Interviewer: The target is an AMMECR1 domain-containing protein from Spirochaetaceae: MVCRALRRELLGYSRGLLEESLLGVPAPPLPRGDALLEEKRGLFVTLRLQGALRGCIGRIVAEVALPETLRHCTLEAAFGDRRFSPLTGEELSMLTIEHSLLSPPRPLAKAENLRLGVDGVIFSLGGARSVFLPEVALEQGWDTRALLEALARKAGLSPRAWRDSGARFQVFQTCHYGEDDRG

The starting binder is a nanobody: QVQLVESGGGSVQAGGSLRLSCAASGSVSRIIAMAWFRQAPGKGREGVAVIGNTAYEADAVKGRFTISQDNAKNTLYLQMNSLKPEDTAMYYCAADVSGKGNWFDDGGELFDYWGQGTQVTVSS

A model of the two together, with the target as the first chain:
């Protein structure tokens, strides 16, 4: 759970980084004063321009503390998302920033217990790995079996591979917030 | 509810050319970007080219490969010129619908839809 004050501070940090890069103003202060800031949390930064997707970069599992992950994902969403040209300074006034913060992945003992629309899922078997975010199964109209078969296919395996005794599953949830949210 | 079918792979001598095609069907109006990935034996899957609002080709193929699309036919193309033995790989078409996690540089982990692949073999 991310309190509203911390959400506002994290969004301000993302915007400050973009302002530094595009307008040449001083770097924003690092967020501090919350234990969450020391955690290695997966995160997505989404940029929208007048409601339309303008960039979105993230990490499911982070290797560094949250402020560094946020910095990387913010700058990459703006300047390194290969689907779009780099963000420009003229776009800042029309831009909105959103974050999706991921809970730490936890083992799921029975794949059948996956909660559609709630759980993101990471599948692994041997050296193969795949992932779907929580919303994907609902967007696709999949039931649990269809989702698990799709996970196996995405990992380059037979659709039945999710049933292999060596198959491992982890689940996570997302907390989404953005600059247009009411405080 | 997007299906992707690759074609155009095959064997060619070094210096030759191939053109890969990927036909998209189903809910194609929702596609934000399409991309080509490749995987050689014993290596990780790597991004080759992506086209969304703009086109990008990876450094290893820039100047030799060109990504393009024909929206009227919902078809993605990869023109591969000056082929080298190092280009030998299974080539995959992928489509991004969700808009999240465009991981082109990280093997495409969050691209939503994938084709079955088409083999390209370049002999010296």
């Amino acid at each position: 759970m991310v309190c509203r004050a911390l959400r506002r501070e994290l969004l301000g940090y993302s915007r400050g980084l973009l302002e530094e890069s595009l307008l040449g103003v001083p770097a924003p202060p690092l967020p501090r004063g919350d234990a969450l800031l020391e955690e290695k949390r997966g995160l997505f930064v989404t940029l929208r321009l007048q409601g339309a997707l303008r960039g979105c970069i993230g990490r499911i599992v982070a290797e560094v503390a949250l402020p560094e992950t946020l910095r990387h994902c913010t700058l990459e969403a703006a300047f390194g998302d290969r689907r779009f040209s780099p963000l420009t300074g003229e776009e800042l006034s029309m831009l909105t920033i959103e974050h999706s913060l991921l809970s730490p992945p936890r083992p799921l003992a029975k794949a059948e217990n996956l909660r559609l629309g709630v759980d993101g899922v990471i599948f692994s078997l041997g050296g193969a790995r795949s992932v779907f975010l929580p919303e994907v199964a609902l967007e696709q109209g999949w039931d649990t079996r269809a989702l698990l078969e799709a996970l196996a296919r995405k990992a380059g395996l037979s659709p039945r591979a999710w049933r292999d005794s060596g198959a491992r599953f982890q689940v996570f949830q997302t907390c989404h917030y953005g600059e247009d949210d009411r405080g | 509810q997007v299906q992707l079918v690759e074609s155009g792979g095959g064997s060619v001598q070094a210096g030759g050319s191939l053109r890969l095609s990927c036909a998209a069907s189903g809910s194609v109006s929702r596609i934000i970007a399409m991309a080509w990935f490749r995987q050689a034996p014993g290596k990780g899957r790597e991004g080759v080219a992506v086209i969304g609002n703009t086109a990008y080709e990876a450094d290893a193929v820039k100047g030799r490969f060109t990504i393009s699309q024909d929206n009227a036919k919902n078809t993605l193309y990869l023109q591969m010129n000056s082929l080298k033995p190092e280009d030998t790989a299974m080539y995959y078409c992928a489509a991004d619908v969700s808009g999240k996690g465009n991981w082109f540089d990280d093997g495409g982990e969050l691209f939503d839809y994938w084709g079955q692949g088409t083999q390209v073999t370049v002999s010296s």

Where do they meet?

Designer: The binder's three variable loops, CDR1, CDR2 and CDR3, gather around a target loop bearing R82, R83 and F84. CDR3 also reaches the target's F44, R129, Q140 and K154. Numbering is sequential along each chain, with no antibody scheme. All structures and binding effects here come from computer prediction, and none is measured.

Interviewer: The starting binder is our template, the design to beat. What does N53V/D105Y do?

Designer: It is predicted to bind more weakly. In CDR2, valine keeps asparagine's backbone hydrogen bond with target R83 and its contact with F84. In CDR3, D105 has no steady partner, whereas tyrosine rests against target I57 and R59. These contacts don't explain the decline.

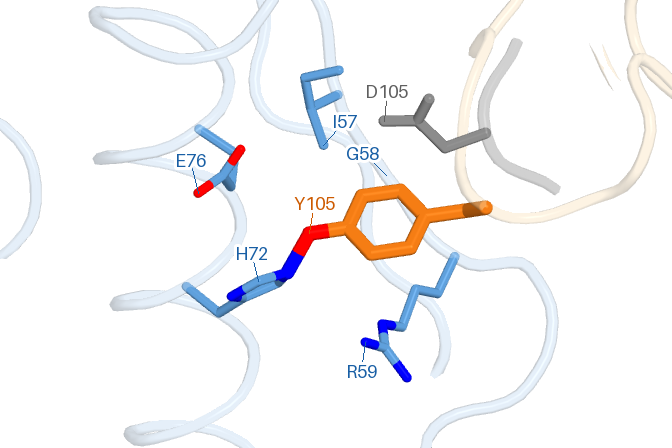
D105Y near target I57, R59 and H72, with the old binder laid onto the new pose, the old side chain gray, the new one orange and target residues blue. In every panel, a dashed line is a polar contact in that particular model; only those that persist from model to model count as bonds in the text.

Interviewer: What about A33D/D105P?

Designer: This design is also predicted to bind more weakly. Binder A33, in CDR1, lies against target R83, and aspartate adds a salt bridge there. Binder T54 gains hydrogen bonds to that loop's backbone, while V50 loses contact with target R82. Position 105 still lacks a steady partner. Burying a charge or stiffening CDR3 with proline may cost more than the new bonds return.

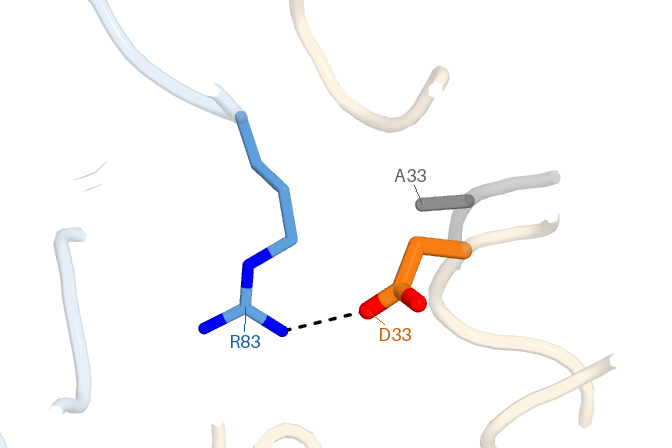
A33D beside target R83.

Interviewer: And T54G/F111Y?

Designer: The pair is predicted to bind more weakly. Binder T54 grazes the target loop from R82 to S85, and glycine only brushes R83. Position 111 bonds to target K154 through its backbone with either ring. Glycine may loosen CDR2, though its effect isn't isolated.

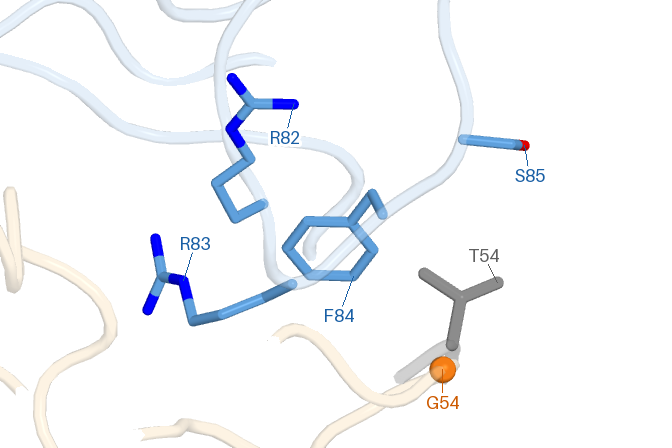
T54G with target R82, R83, F84 and S85.

Interviewer: How does G99L/D105Y fare?

Designer: It is predicted to bind much more weakly, with no reliable placement on the target. In the template, the backbone of G99 in CDR3 hydrogen-bonds to target R83. Since D105Y still allows a defined complex alongside N53V, suspicion falls on leucine, which may not fit where glycine does.

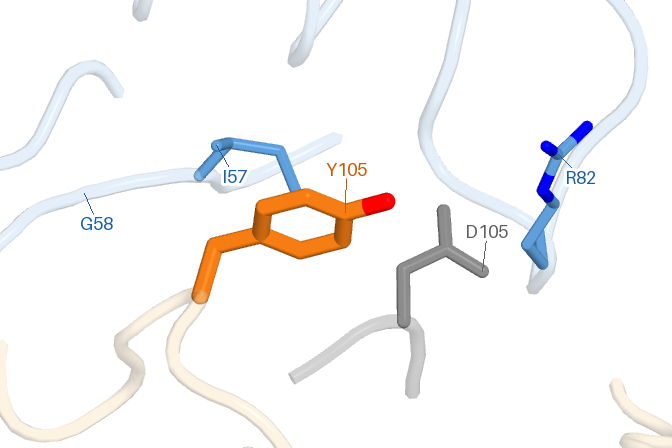
D105Y laid onto the earlier design's pose, near target I57, G58 and R82.

Interviewer: What happens with D96L/G101K, both in CDR3?

Designer: The design is predicted to bind far more weakly, and its position is too uncertain to assign contacts. Binder D96 forms a salt bridge with target R83, which leucine cannot do. Binder G101 skims target F44 and C56, and lysine adds bulk and positive charge near an already basic site. Either could be responsible.

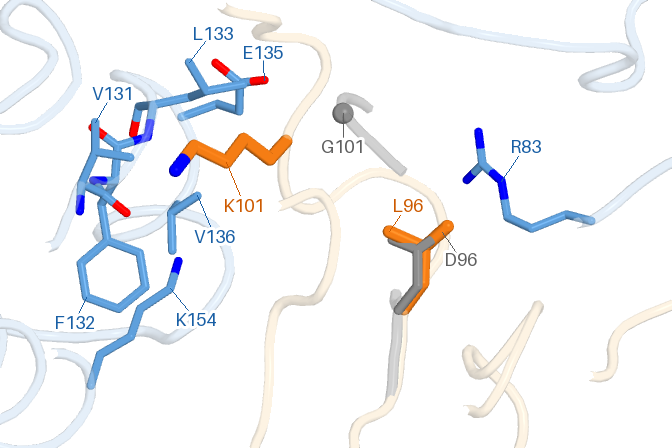
D96L/G101K laid onto the earlier design's pose, with target residues including R83, L133 and E135.

Interviewer: And F104L/L110K, in the same loop?

Designer: That too is predicted to bind much more weakly, and no dependable complex emerges. The template sets F104 against target R82 and L110 against target F44. Lysine plausibly suits that nonpolar contact poorly, but losing the ring at 104 may contribute.

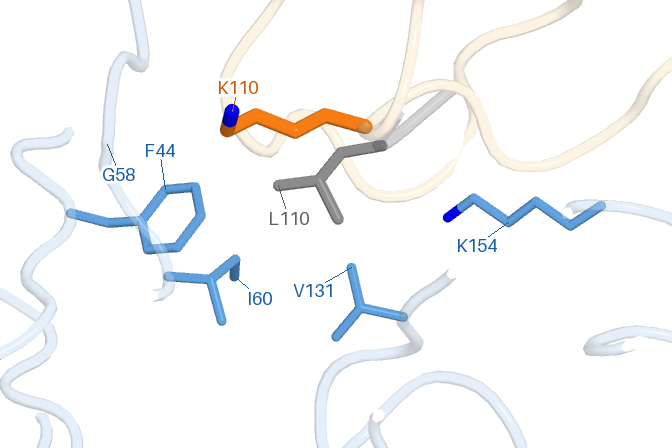
L110K with target F44, I60, V131 and K154.

Interviewer: What does I32V/L110I give?

Designer: A design predicted to bind more weakly. Binder I32 in CDR1 leans on target L53, which the shorter valine hardly reaches. Isoleucine at 110 keeps target F44 and adds I60. The cost may lie in the reduced CDR1 packing or in isoleucine's different branching.

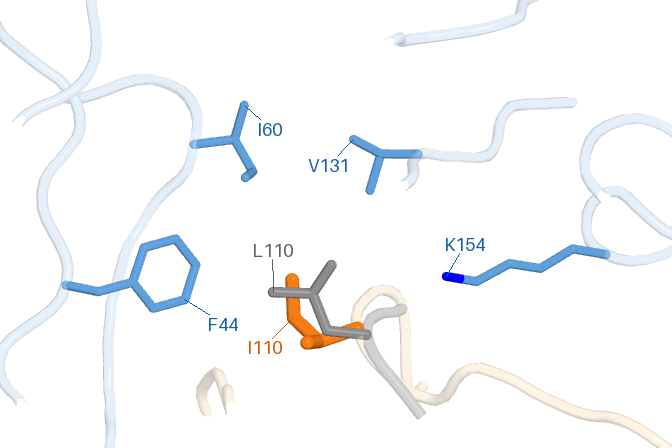
L110I among target F44, I60, V131 and K154.

Interviewer: How about G99K/N102R?

Designer: It is predicted to bind far more weakly, without a trustworthy pose. In the template's CDR3, G99 bonds to target R83 and N102 lightly touches target C56 and I57. Two large cations may be repelled by the target's arginines. Both designs replacing G99 lose a defined pose, which also suggests limited room there, though neither changes it alone.

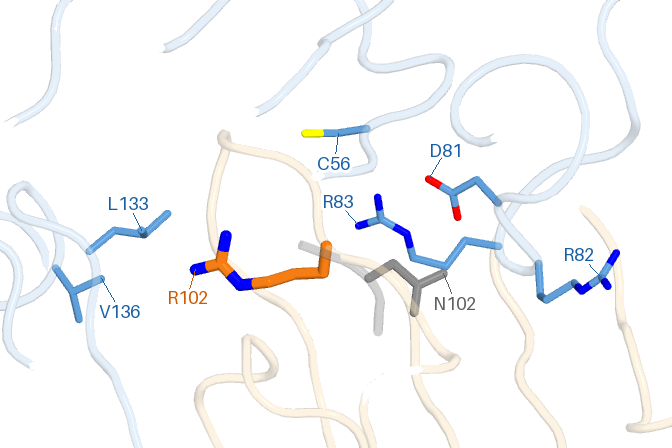
N102R with target residues including C56, R82 and R83.

Interviewer: What about F104E/Y113F?

Designer: This one is predicted to bind more tightly and becomes the template. At binder position 104, a ring lying against target R82 gives way to a glutamate that pairs with its positive charge. At the end of CDR3, phenylalanine gives up tyrosine's hydrogen bond to target Q140 but stays against that residue and also meets W142. The salt bridge, the aromatic contact or both could account for the gain.

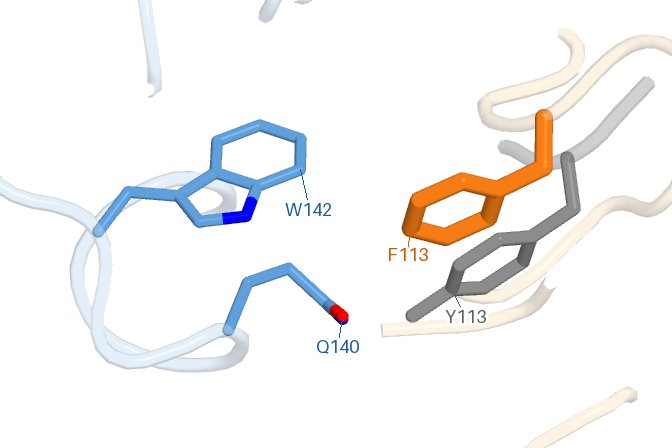
Y113F beside target Q140 and W142.

Interviewer: From that template, what does N53S/E104F do?

Designer: It is predicted to bind about as tightly, so the template stays. Serine keeps the contacts with target R83 and F84 and adds a hydrogen bond to R83's backbone. Phenylalanine trades the salt bridge with target R82 for packing. Elsewhere, binder G101 and N102 gain bonds to the target backbone around G58, while L110 loses target L133. Gains and losses may cancel, or both replacements may matter little.

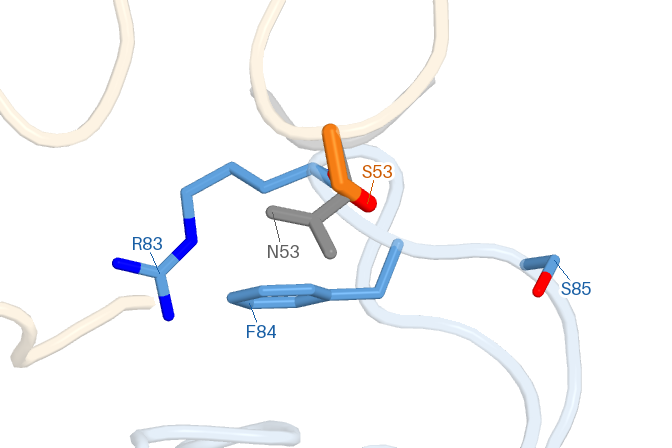
N53S with target R83, F84 and S85.

Interviewer: And L110G/D112L, in CDR3?

Designer: The design is predicted to bind much more weakly. Binder L110 nestles against target F44, I60 and L133 in the template, whereas glycine merely grazes K154. Leucine at 112 packs against target F132, V136 and Q140, where aspartate makes little contact. Hydrogen bonds shift too, with binder R45 and N102 gaining them and T54 and F111 losing theirs. The new packing apparently cannot make up for what is lost, most plausibly the hydrophobic contact at 110.

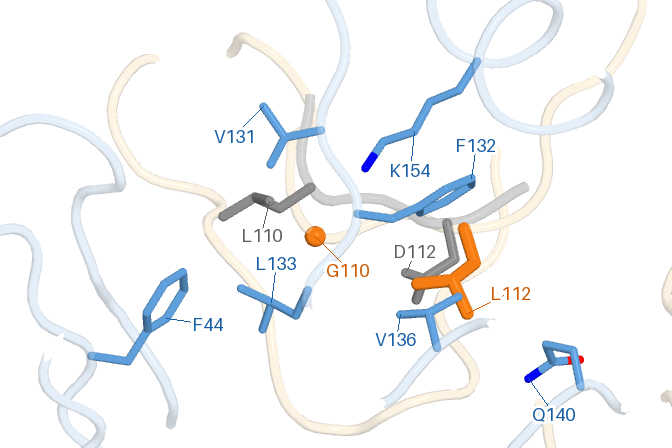
L110G/D112L with target residues including F44, F132, V136 and K154.

Interviewer: How does A33D/K100M come out?

Designer: It is predicted to bind far more weakly. Aspartate again adds a salt bridge with target R83. In CDR3, methionine preserves lysine's packing against target F44, C56 and L133 but loses its salt bridge to E135. Lysine seems suited to both jobs, with its nonpolar stem and charged tip. Still, both designs containing A33D decline, so K100M cannot take all the blame.

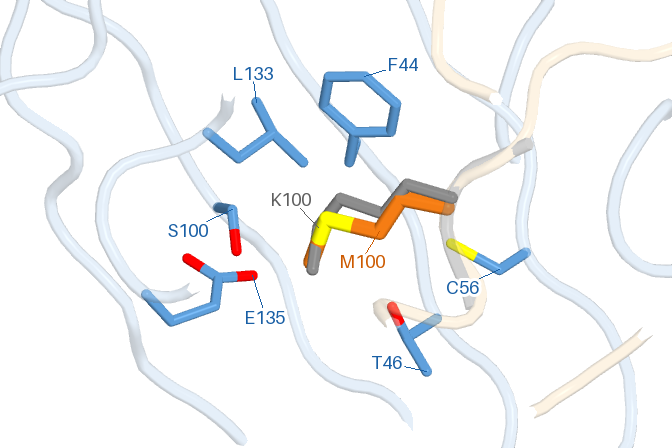
K100M with target residues including F44, C56, L133 and E135.

Interviewer: What happens with N53S/T54V?

Designer: The pair is predicted to bind more tightly, and both replacements enter the template. These CDR2 positions keep their backbone bonds with target R83. Serine adds its own hydrogen bond to R83's backbone, and valine, with a methyl in place of threonine's hydroxyl, settles against target F84. Both plausibly improve the fit to this loop, but neither appears alone.

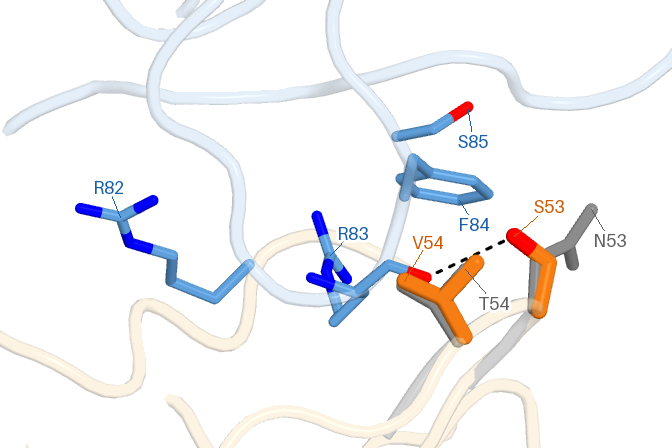
N53S/T54V beside target R82, R83, F84 and S85.

Interviewer: And W103F/D105E?

Designer: It is predicted to bind more tightly and becomes the template. The smaller ring at binder position 103 still lies against target R82. Where D105 has no steady partner, glutamate forms a salt bridge with target R59 and a hydrogen bond with H72. One extra methylene probably brings the charge within reach, although W103F may share the credit.

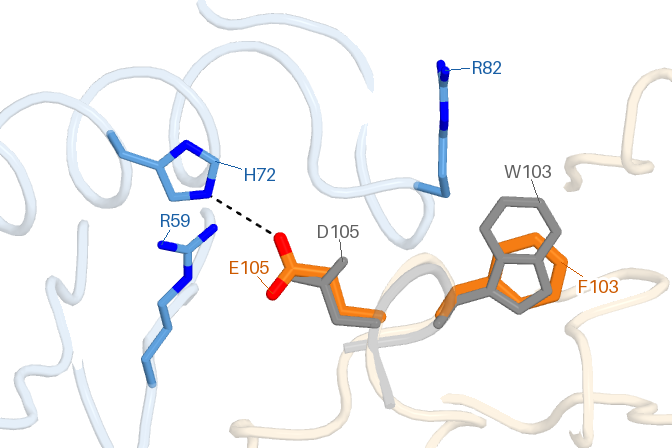
W103F/D105E with target R59, H72 and R82.

Interviewer: What does Y56L/D96L do?

Designer: It is predicted to bind much more weakly, with no credible placement, so the template stands. The replacements remove a CDR2 ring that rests on target R82 and the CDR3 acid that pairs with target R83. Both designs carrying D96L lose a defined pose, which points toward that salt bridge without proving its role.

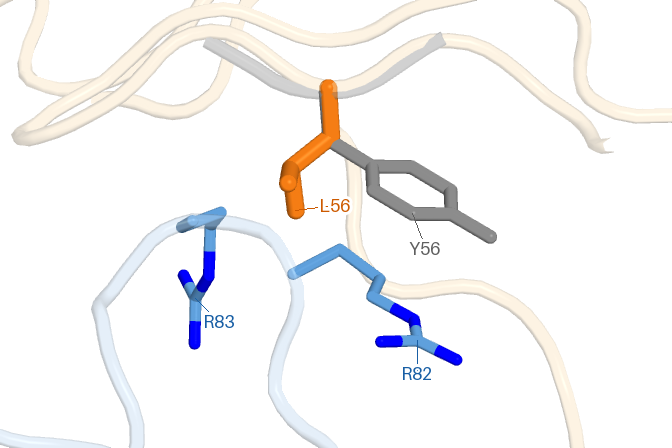
Y56L laid onto the earlier design's pose, beside target R82 and R83.

Interviewer: Which design is best overall?

Designer: The one carrying N53S/T54V/W103F/F104E/D105E/Y113F. It is predicted to bind much more tightly than the starting binder, with a confidently modelled interface.

Its sequence is: QVQLVESGGGSVQAGGSLRLSCAASGSVSRIIAMAWFRQAPGKGREGVAVIGSVAYEADAVKGRFTISQDNAKNTLYLQMNSLKPEDTAMYYCAADVSGKGNFEEDGGELFDFWGQGTQVTVSS

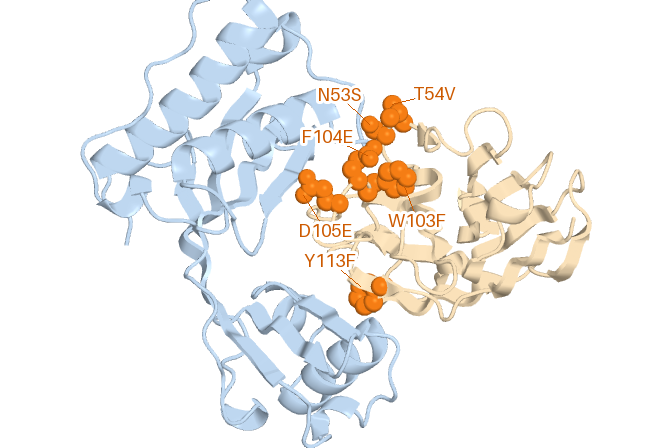
The final complex, with the target pale blue, the binder pale orange and side chains that differ from the start as orange spheres.

Interviewer: So what does this target want from a binder?

Designer: The predictions favor acids placed to reach its arginines: binder D96 for target R83, E104 for R82 and E105 for R59. Binder E109 likewise pairs with target R129, though it is never varied. Around the target's R82 to F84 loop, they favor a small hydrogen-bonding side chain at binder position 53, a compact nonpolar one at 54, and rings at 56 and 103.

They also favor hydrophobic packing, with binder I32 on target L53, L110 on F44 and F113 on W142, plus a lysine at 100 that reaches target E135.

They disfavor bulky or positive replacements at binder G99, G101 and N102, removing the acid at 96, and glycine or lysine at 110. An added salt bridge is no guarantee, as the designs with aspartate at 33 show. Because the replacements all come in pairs, each preference at a single position remains an inference.